# Designing an antibody Fv against a DUF2325 domain-containing protein

Target, a DUF2325 domain-containing protein from Flavobacteriales (residues unprefixed): MQVQLAVFGKNKEIVETLERVINKNEKWKAFCTCRQEELKWYMSTNKVDIVLYSSGIGASELEKVEEWISTNFPSVHQIHHYGGGSGLLQCEINSALAGIKPICKPERNLIR

Starting Fv (heavy chain H: and light chain L:, each numbered sequentially): VH: QVQLQQPGAELVKPGASVRLSCKASGYTLTDSVIYWVRQRPGQGLQSIGGILFKYDVSNFNERFKTKATLTVDKSSSIAYLQLNSLTSEDSAVYYCTRDDPSLDSFIFAYWGQGTLVTVSA VL: DIQMTQTTSSLSASLGDRVTISCRASQDIGSYLNWYQQKPDGTVKLLIYYTDKLQSGVSSRFSGSGSGTDYSLTIKNLEQEDIATYFCQQHYSVHRTFGGGTKLEIK

Folding the sequences together gives this model.
Amino acid sequence: MQVQLAVFGKNKEIVETLERVINKNEKWKAFCTCRQEELKWYMSTNKVDIVLYSSGIGASELEKVEEWISTNFPSVHQIHHYGGGSGLLQCEINSALAGIKPICKPERNLIR
Amino acid sequence: QVQLQQPGAELVKPGASVRLSCKASGYTLTDSVIYWVRQRPGQGLQSIGGILFKYDVSNFNERFKTKATLTVDKSSSIAYLQLNSLTSEDSAVYYCTRDDPSLDSFIFAYWGQGTLVTVSA
Amino acid sequence: DIQMTQTTSSLSASLGDRVTISCRASQDIGSYLNWYQQKPDGTVKLLIYYTDKLQSGVSSRFSGSGSGTDYSLTIKNLEQEDIATYFCQQHYSVHRTFGGGTKLEIK
């Protein structure tokens, strides 16, 4: 079953890059937006497994969006992407789906 | 100035359908939502739903999901509300409204003058 | 859907008065609340968005306040042009809902 993601952030280039990176994985599908209301609209009419926050969201706005999602879609996982390569992103997504905190240690066990 | 133009009145028969138009002038619709609001005689305002122009996605309040259809004609900047299977309960003024793209939320910032729909017996 | 309640349906006041119109939501709406004015001819305009933010071109005689489930619109120094019906509206849900309206008359 394909994992449905929604990416929300205020930097359009970063959000669009995340969309391309996520959609390269055939097991994942991303909807991406820079607008809070577009996120809410999409989530109200489409299945979403994970909301992924990108850069540029003000602290007050982020807190309100996080609370809104927790209240209205309590089964949706919410993660913050702290940067790094596609390996860190994959670890963050897989950890969220498993219901555990990310233990992503590319610097300790990197083979590549 | 954003302006939304609606015809003043429509007279329709019970059981028929009607398609109400809302023409946006002076501005593009690419980043906007067009909402529709009903006001029955002597009553308050009631949201019908809206259409997100960029993604061609409609969202309806529950009671209107089977009554209404929303479309847009992007080349003419006209949004349409189609109402089906009309009854006397559908006699009302129907407003279109849109957000202000400079605001961070889809707020009913600009309103049309409304179309009076009369369903005649 | 979130129910919005304006318990006062009609209000009479004198020119120069200060009036407050109340609105209650059936749940916490996180300050996602707007106020609209509908003139007797049916024209509608936005006054206040996000509880207390004044729309461009709206007189500073209008102000909004509230949080959680309880919100209010205040109009000071009432003028003849303020004869209208005032509606609150939540935009917390994508399924927007309005209060029943409060009709303001000048005696």

All structures and binding outcomes here come from prediction rather than measurement.

## The CDR loops around W41

Trial 1 changes G to P at position H:50, N to M at H:59 and Y to F at L:32, which is predicted to hinder binding severely. Originally, H:G50 grazes W41, H:N59 rests against it, and L:Y32 hydrogen-bonds to Q36. Phenylalanine lacks the hydroxyl for such a bond, but the variant cannot be placed reliably, so the cause stays open.

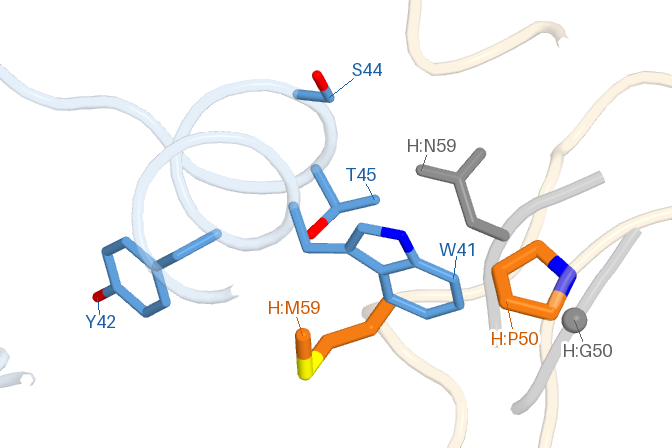
H:N59M and H:G50P overlaid on the earlier pose near W41, Y42, S44 and T45, with old side chains gray, new ones orange and target residues blue. Throughout, dashed lines are the polar contacts of just the one model drawn; the text follows the consensus of the predictions, so the two can differ.

With Y to M at H:35 and G to Y at H:50, trial 2 is expected to bind far less tightly. Both original residues border W41, and no dependable pose emerges. Losing one ring and inserting another where glycine sat may disrupt the space around that tryptophan.

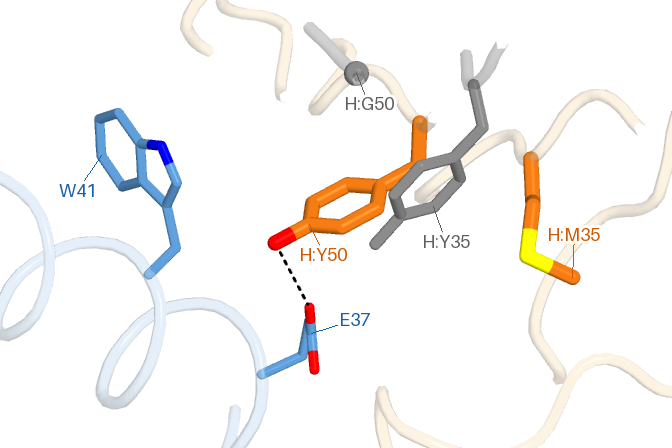
H:G50Y and H:Y35M with E37 and W41.

By the model's reckoning, trial 3, with S to P at H:58, S to E at H:102 and V to L at L:94, is a much weaker binder. Beforehand, L:V94 lies against W41 and S44, H:S58 skims W41 and T45, and H:S102 has no lasting contact. The new pose is too uncertain to separate their effects.

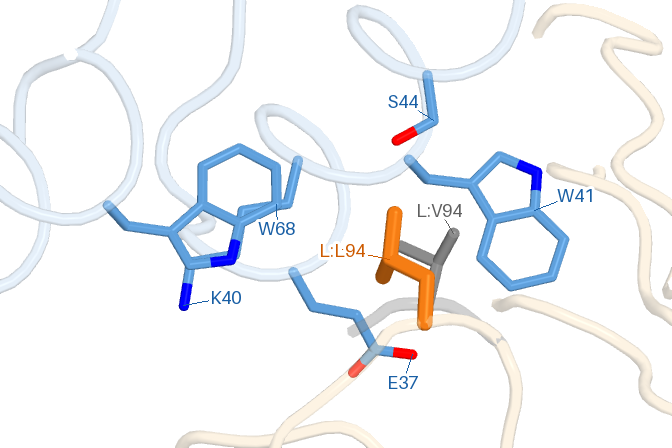
L:V94L with E37, K40, W41, S44 and W68.

For trial 4, V to L at H:33 and L to F at H:103, the modelled interface binds better. H:L33 keeps valine's contact with W41, H:F103 only brushes R35 as leucine did, and H:S105 loses its hydrogen bond to E37. Larger hydrophobic side chains may fill space better, though the contacts show no clear reason. Both mutations enter the working design.

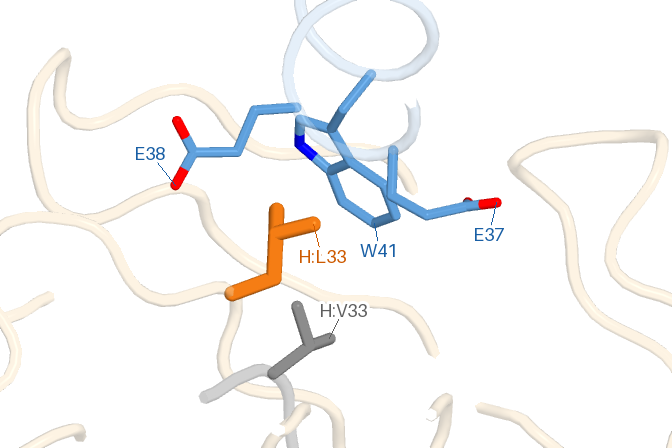
H:V33L with E37, E38 and W41.

## CDR-L3 and the patch around E37

Trial 5 combines D to N at H:100, S to D at H:105 and V to L at L:94, and predicted affinity declines from the working design. H:100 stays marginal to R35. H:D105 gains a backbone hydrogen bond to R35 but brings negative charge near E37, which serine merely grazed. L:L94 keeps W41 while trading K40 and S44 for E37, and L:Y50 loses K64. Repulsion may outweigh the gains.

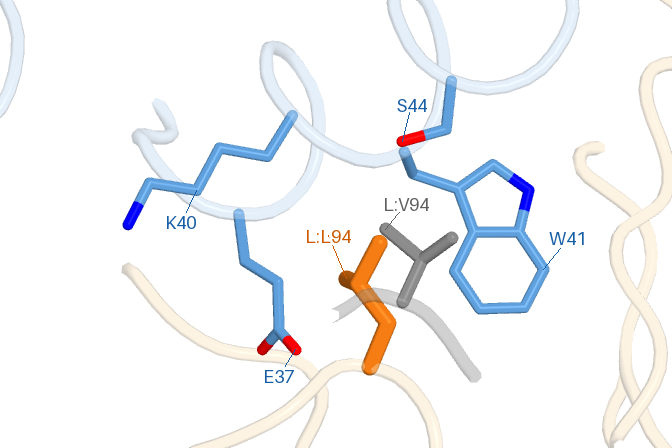
L:V94L with E37, K40, W41 and S44.

In trial 6, S to A at H:58, V to I at L:94 and R to F at L:96 are together predicted to help binding. L:F96 gives up arginine's salt bridge to E37 and only skims W41, L:I94 narrows its contacts to W41, and H:A58 stays peripheral. Meanwhile H:V57 moves from T45 onto W41 and Y42, and H:N59 settles against T45. Better seating of CDR-H2 could compensate for the lost bridge. All three mutations carry forward.

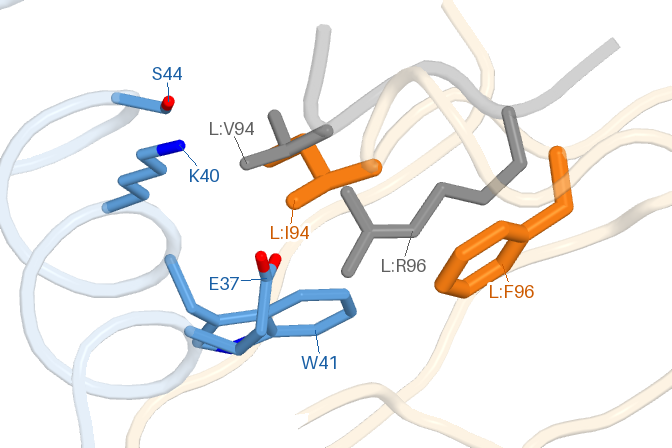
L:V94I and L:R96F with E37, K40, W41 and S44.

## CDR-H2, CDR-H3 and their neighbours

With Y to Q at H:55 and F to I at H:106, trial 7 is expected to bind less tightly. H:Q55 still meets F31 but swaps tyrosine's hydrogen bond to the C32 backbone for one to E38. H:F106 spans R35, E37, E38 and W41, whereas isoleucine reaches only E37. That lost coverage is a plausible cost.

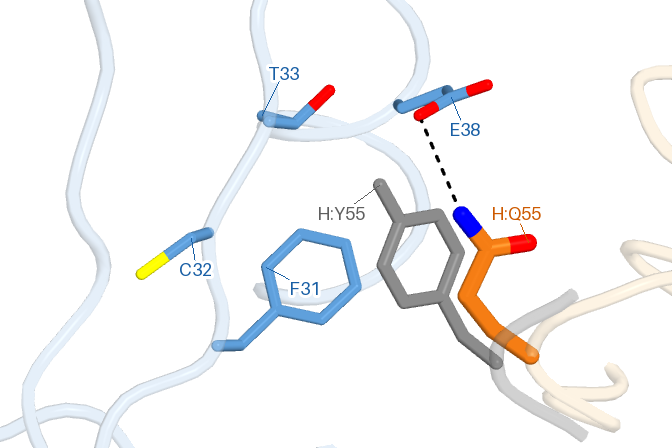
H:Y55Q with F31, C32, T33 and E38.

The model rates trial 8, I to V at H:34 and K to R at H:54, a stronger binder. Neither residue at H:34 contacts the target steadily, nor does H:K54. H:R54 approaches K12, a like charge, so the contacts do not explain the gain. The working design takes both mutations.

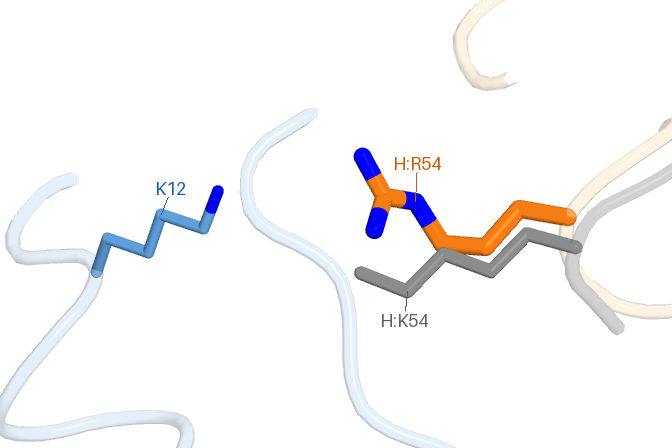
H:K54R with K12.

For trial 9, L to W at H:52 and F to L at L:96, the computed interface binds far worse. H:L52 sits against E38 and W41, while tryptophan meets R35, E37 and E38 in a shifted pose. L:96 loses its light touch on W41, H:Y35 and H:V57 also leave W41, and H:Y55 loses its bond to C32. The bulkier ring may force the binder to reposition.

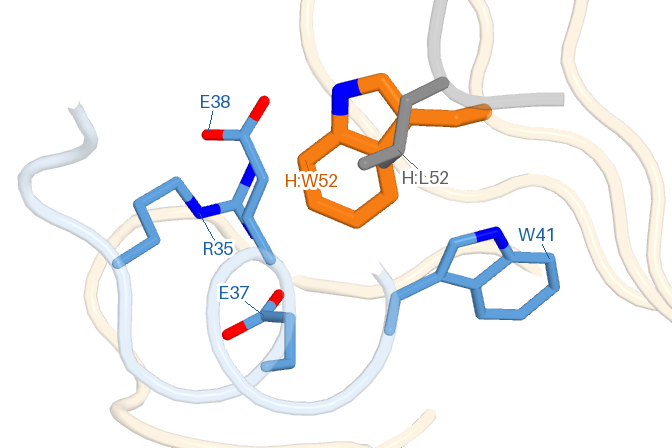
H:L52W with R35, E37, E38 and W41.

Trial 10 pairs G to A at H:50 with F to I at H:106, and predicted affinity falls steeply. Alanine grazes W41 as glycine did. H:I106 again holds only E37, now with a backbone hydrogen bond. H:Y35 leaves W41, and H:V57 and H:N59 lose their hydrogen bonds to it. A new salt bridge from H:R54 to E19 apparently cannot make up for this.

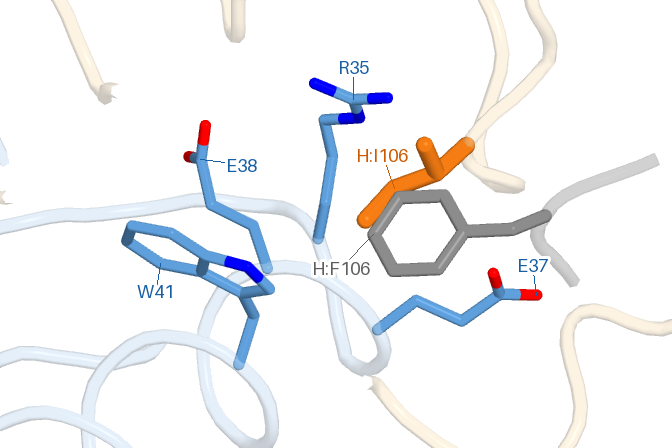
H:F106I with R35, E37, E38 and W41.

Trial 11's L to W at H:52, Y to W at L:32 and Y to I at L:92 are predicted to hinder binding greatly. No trustworthy pose results. Neither light-chain tyrosine has a steady contact in the working design, so suspicion falls on replacing H:L52 beside E38 and W41, although that mutation is not isolated.

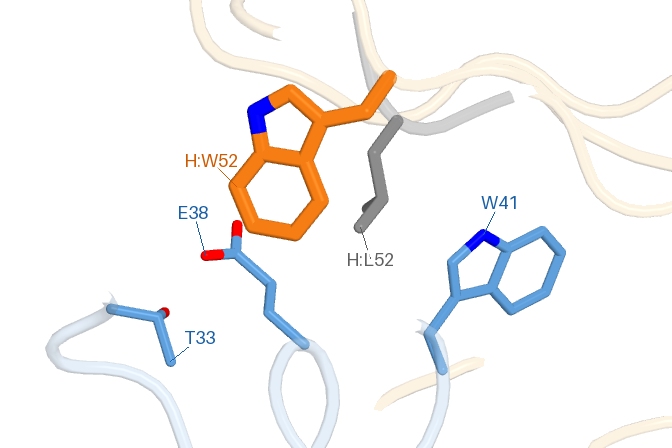
H:L52W overlaid on the earlier pose near T33, E38 and W41.

With F to H at H:106 and Y to T at L:32, trial 12 is expected to bind much less tightly. L:32 makes no stable contact either way. Histidine keeps only E37 from phenylalanine's broad footprint, suggesting that a smaller, more polar ring is a poor substitute.

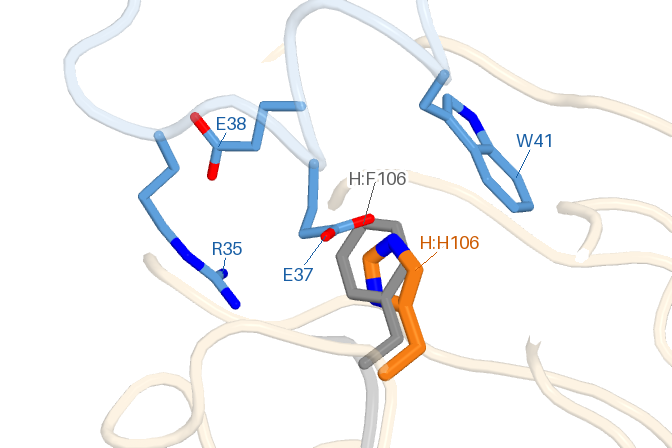
H:F106H with R35, E37, E38 and W41.

As modelled, trial 13, with L to E at H:52 and Y to F at L:92, is a far weaker binder. L:Y92 has no steady partner to lose, and the variant's placement is unresolved. Glutamate would replace leucine's hydrophobic contact with W41 and put negative charge beside E38, a likely mismatch.

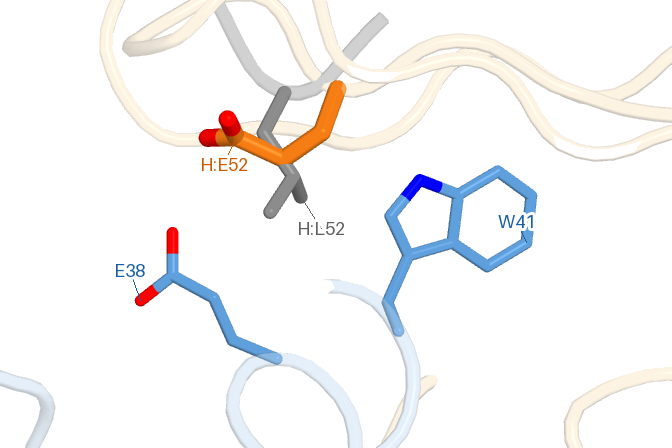
H:L52E with E38 and W41.

For trial 14, L to W at H:52 and D to S at H:104, the predicted interface binds much worse. H:104 only brushes E37 before and after. H:W52 keeps E38 and W41, adds R35 and E37, and hydrogen-bonds to E38. However, the pose shifts: H:V57 leaves Y42, and H:Y55 and H:N59 lose their bonds to the C32 and W41 backbones. Extra contacts at one position seem to come at the neighbours' expense.

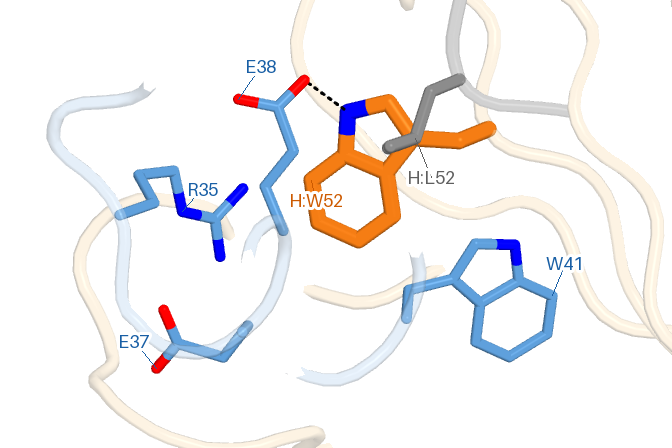
H:L52W with R35, E37, E38 and W41.

Trial 15 changes P to T at H:101 and F to W at L:96, and computed affinity drops sharply. H:101 remains at the fringe of R35, while L:W96 engages W41 more fully than phenylalanine. These contacts do not account for the drop, though losing proline could loosen CDR-H3.

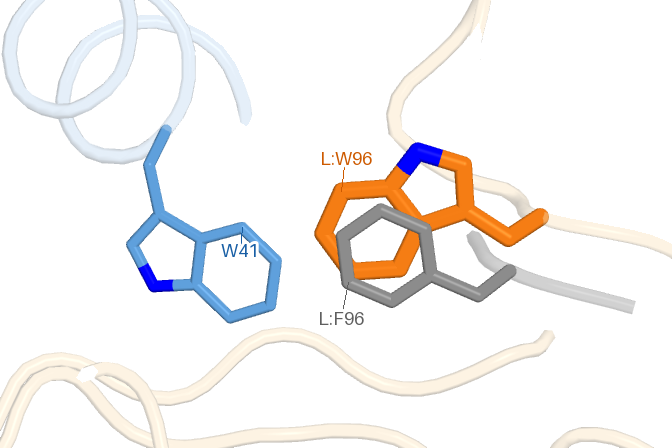
L:F96W with W41.

In trial 16, G to L at H:50, V to L at H:57 and P to V at H:101 are predicted to hinder binding badly. In the working design, H:V57 nestles against W41 and Y42 with a backbone hydrogen bond to W41, while H:G50 and H:P101 skim W41 and R35 respectively. The variant has no credible pose, perhaps because the leucines crowd W41.

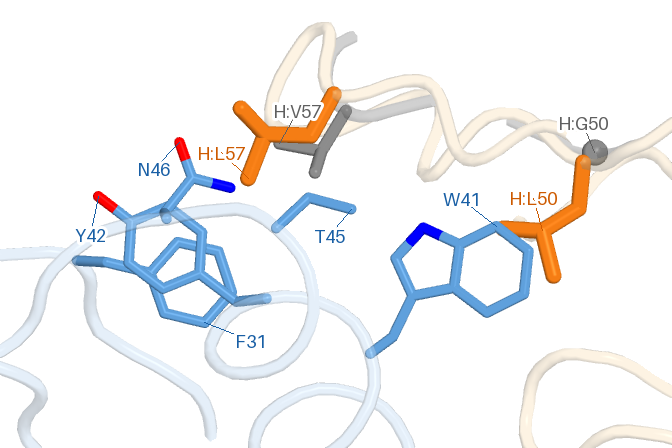
H:V57L and H:G50L overlaid on the earlier pose near F31, W41, Y42, T45 and N46.

## The whole interface

The best design is the one from trial 8, carrying H:V33L, H:I34V, H:K54R, H:S58A, H:L103F, L:V94I and L:R96F. It is predicted to bind far better than the start, with moderate confidence in its interface.

Its sequence: VH: QVQLQQPGAELVKPGASVRLSCKASGYTLTDSLVYWVRQRPGQGLQSIGGILFRYDVANFNERFKTKATLTVDKSSSIAYLQLNSLTSEDSAVYYCTRDDPSFDSFIFAYWGQGTLVTVSA VL: DIQMTQTTSSLSASLGDRVTISCRASQDIGSYLNWYQQKPDGTVKLLIYYTDKLQSGVSSRFSGSGSGTDYSLTIKNLEQEDIATYFCQQHYSIHFTFGGGTKLEIK

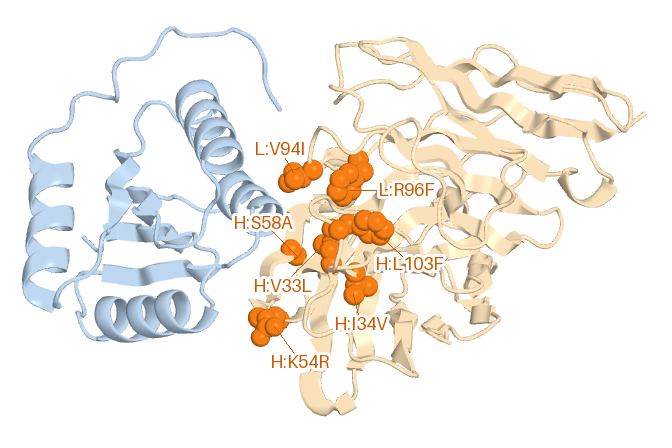
The final complex, with the target pale blue, the binder pale orange and side chains that differ from the start as orange spheres.

The predictions favor a largely hydrophobic cradle for the target's helical W41: aliphatic side chains at H:33, H:52, H:57 and L:94, with aromatics at H:35 and H:106. H:F106 also covers R35, E37 and E38. Polar contacts surround this core. H:D99 forms a salt bridge with R35, H:F103 makes a backbone hydrogen bond to R35, H:N59 bonds to T45 and the W41 backbone, and H:Y55 rests on F31 while bonding to the C32 backbone.

They disfavor anything larger than glycine at H:50, tryptophan or glutamate at H:52, isoleucine or histidine at H:106, replacing H:P101, and added negative charge beside E37 or E38. Every trial combines mutations, so these preferences are inferred from patterns across variants.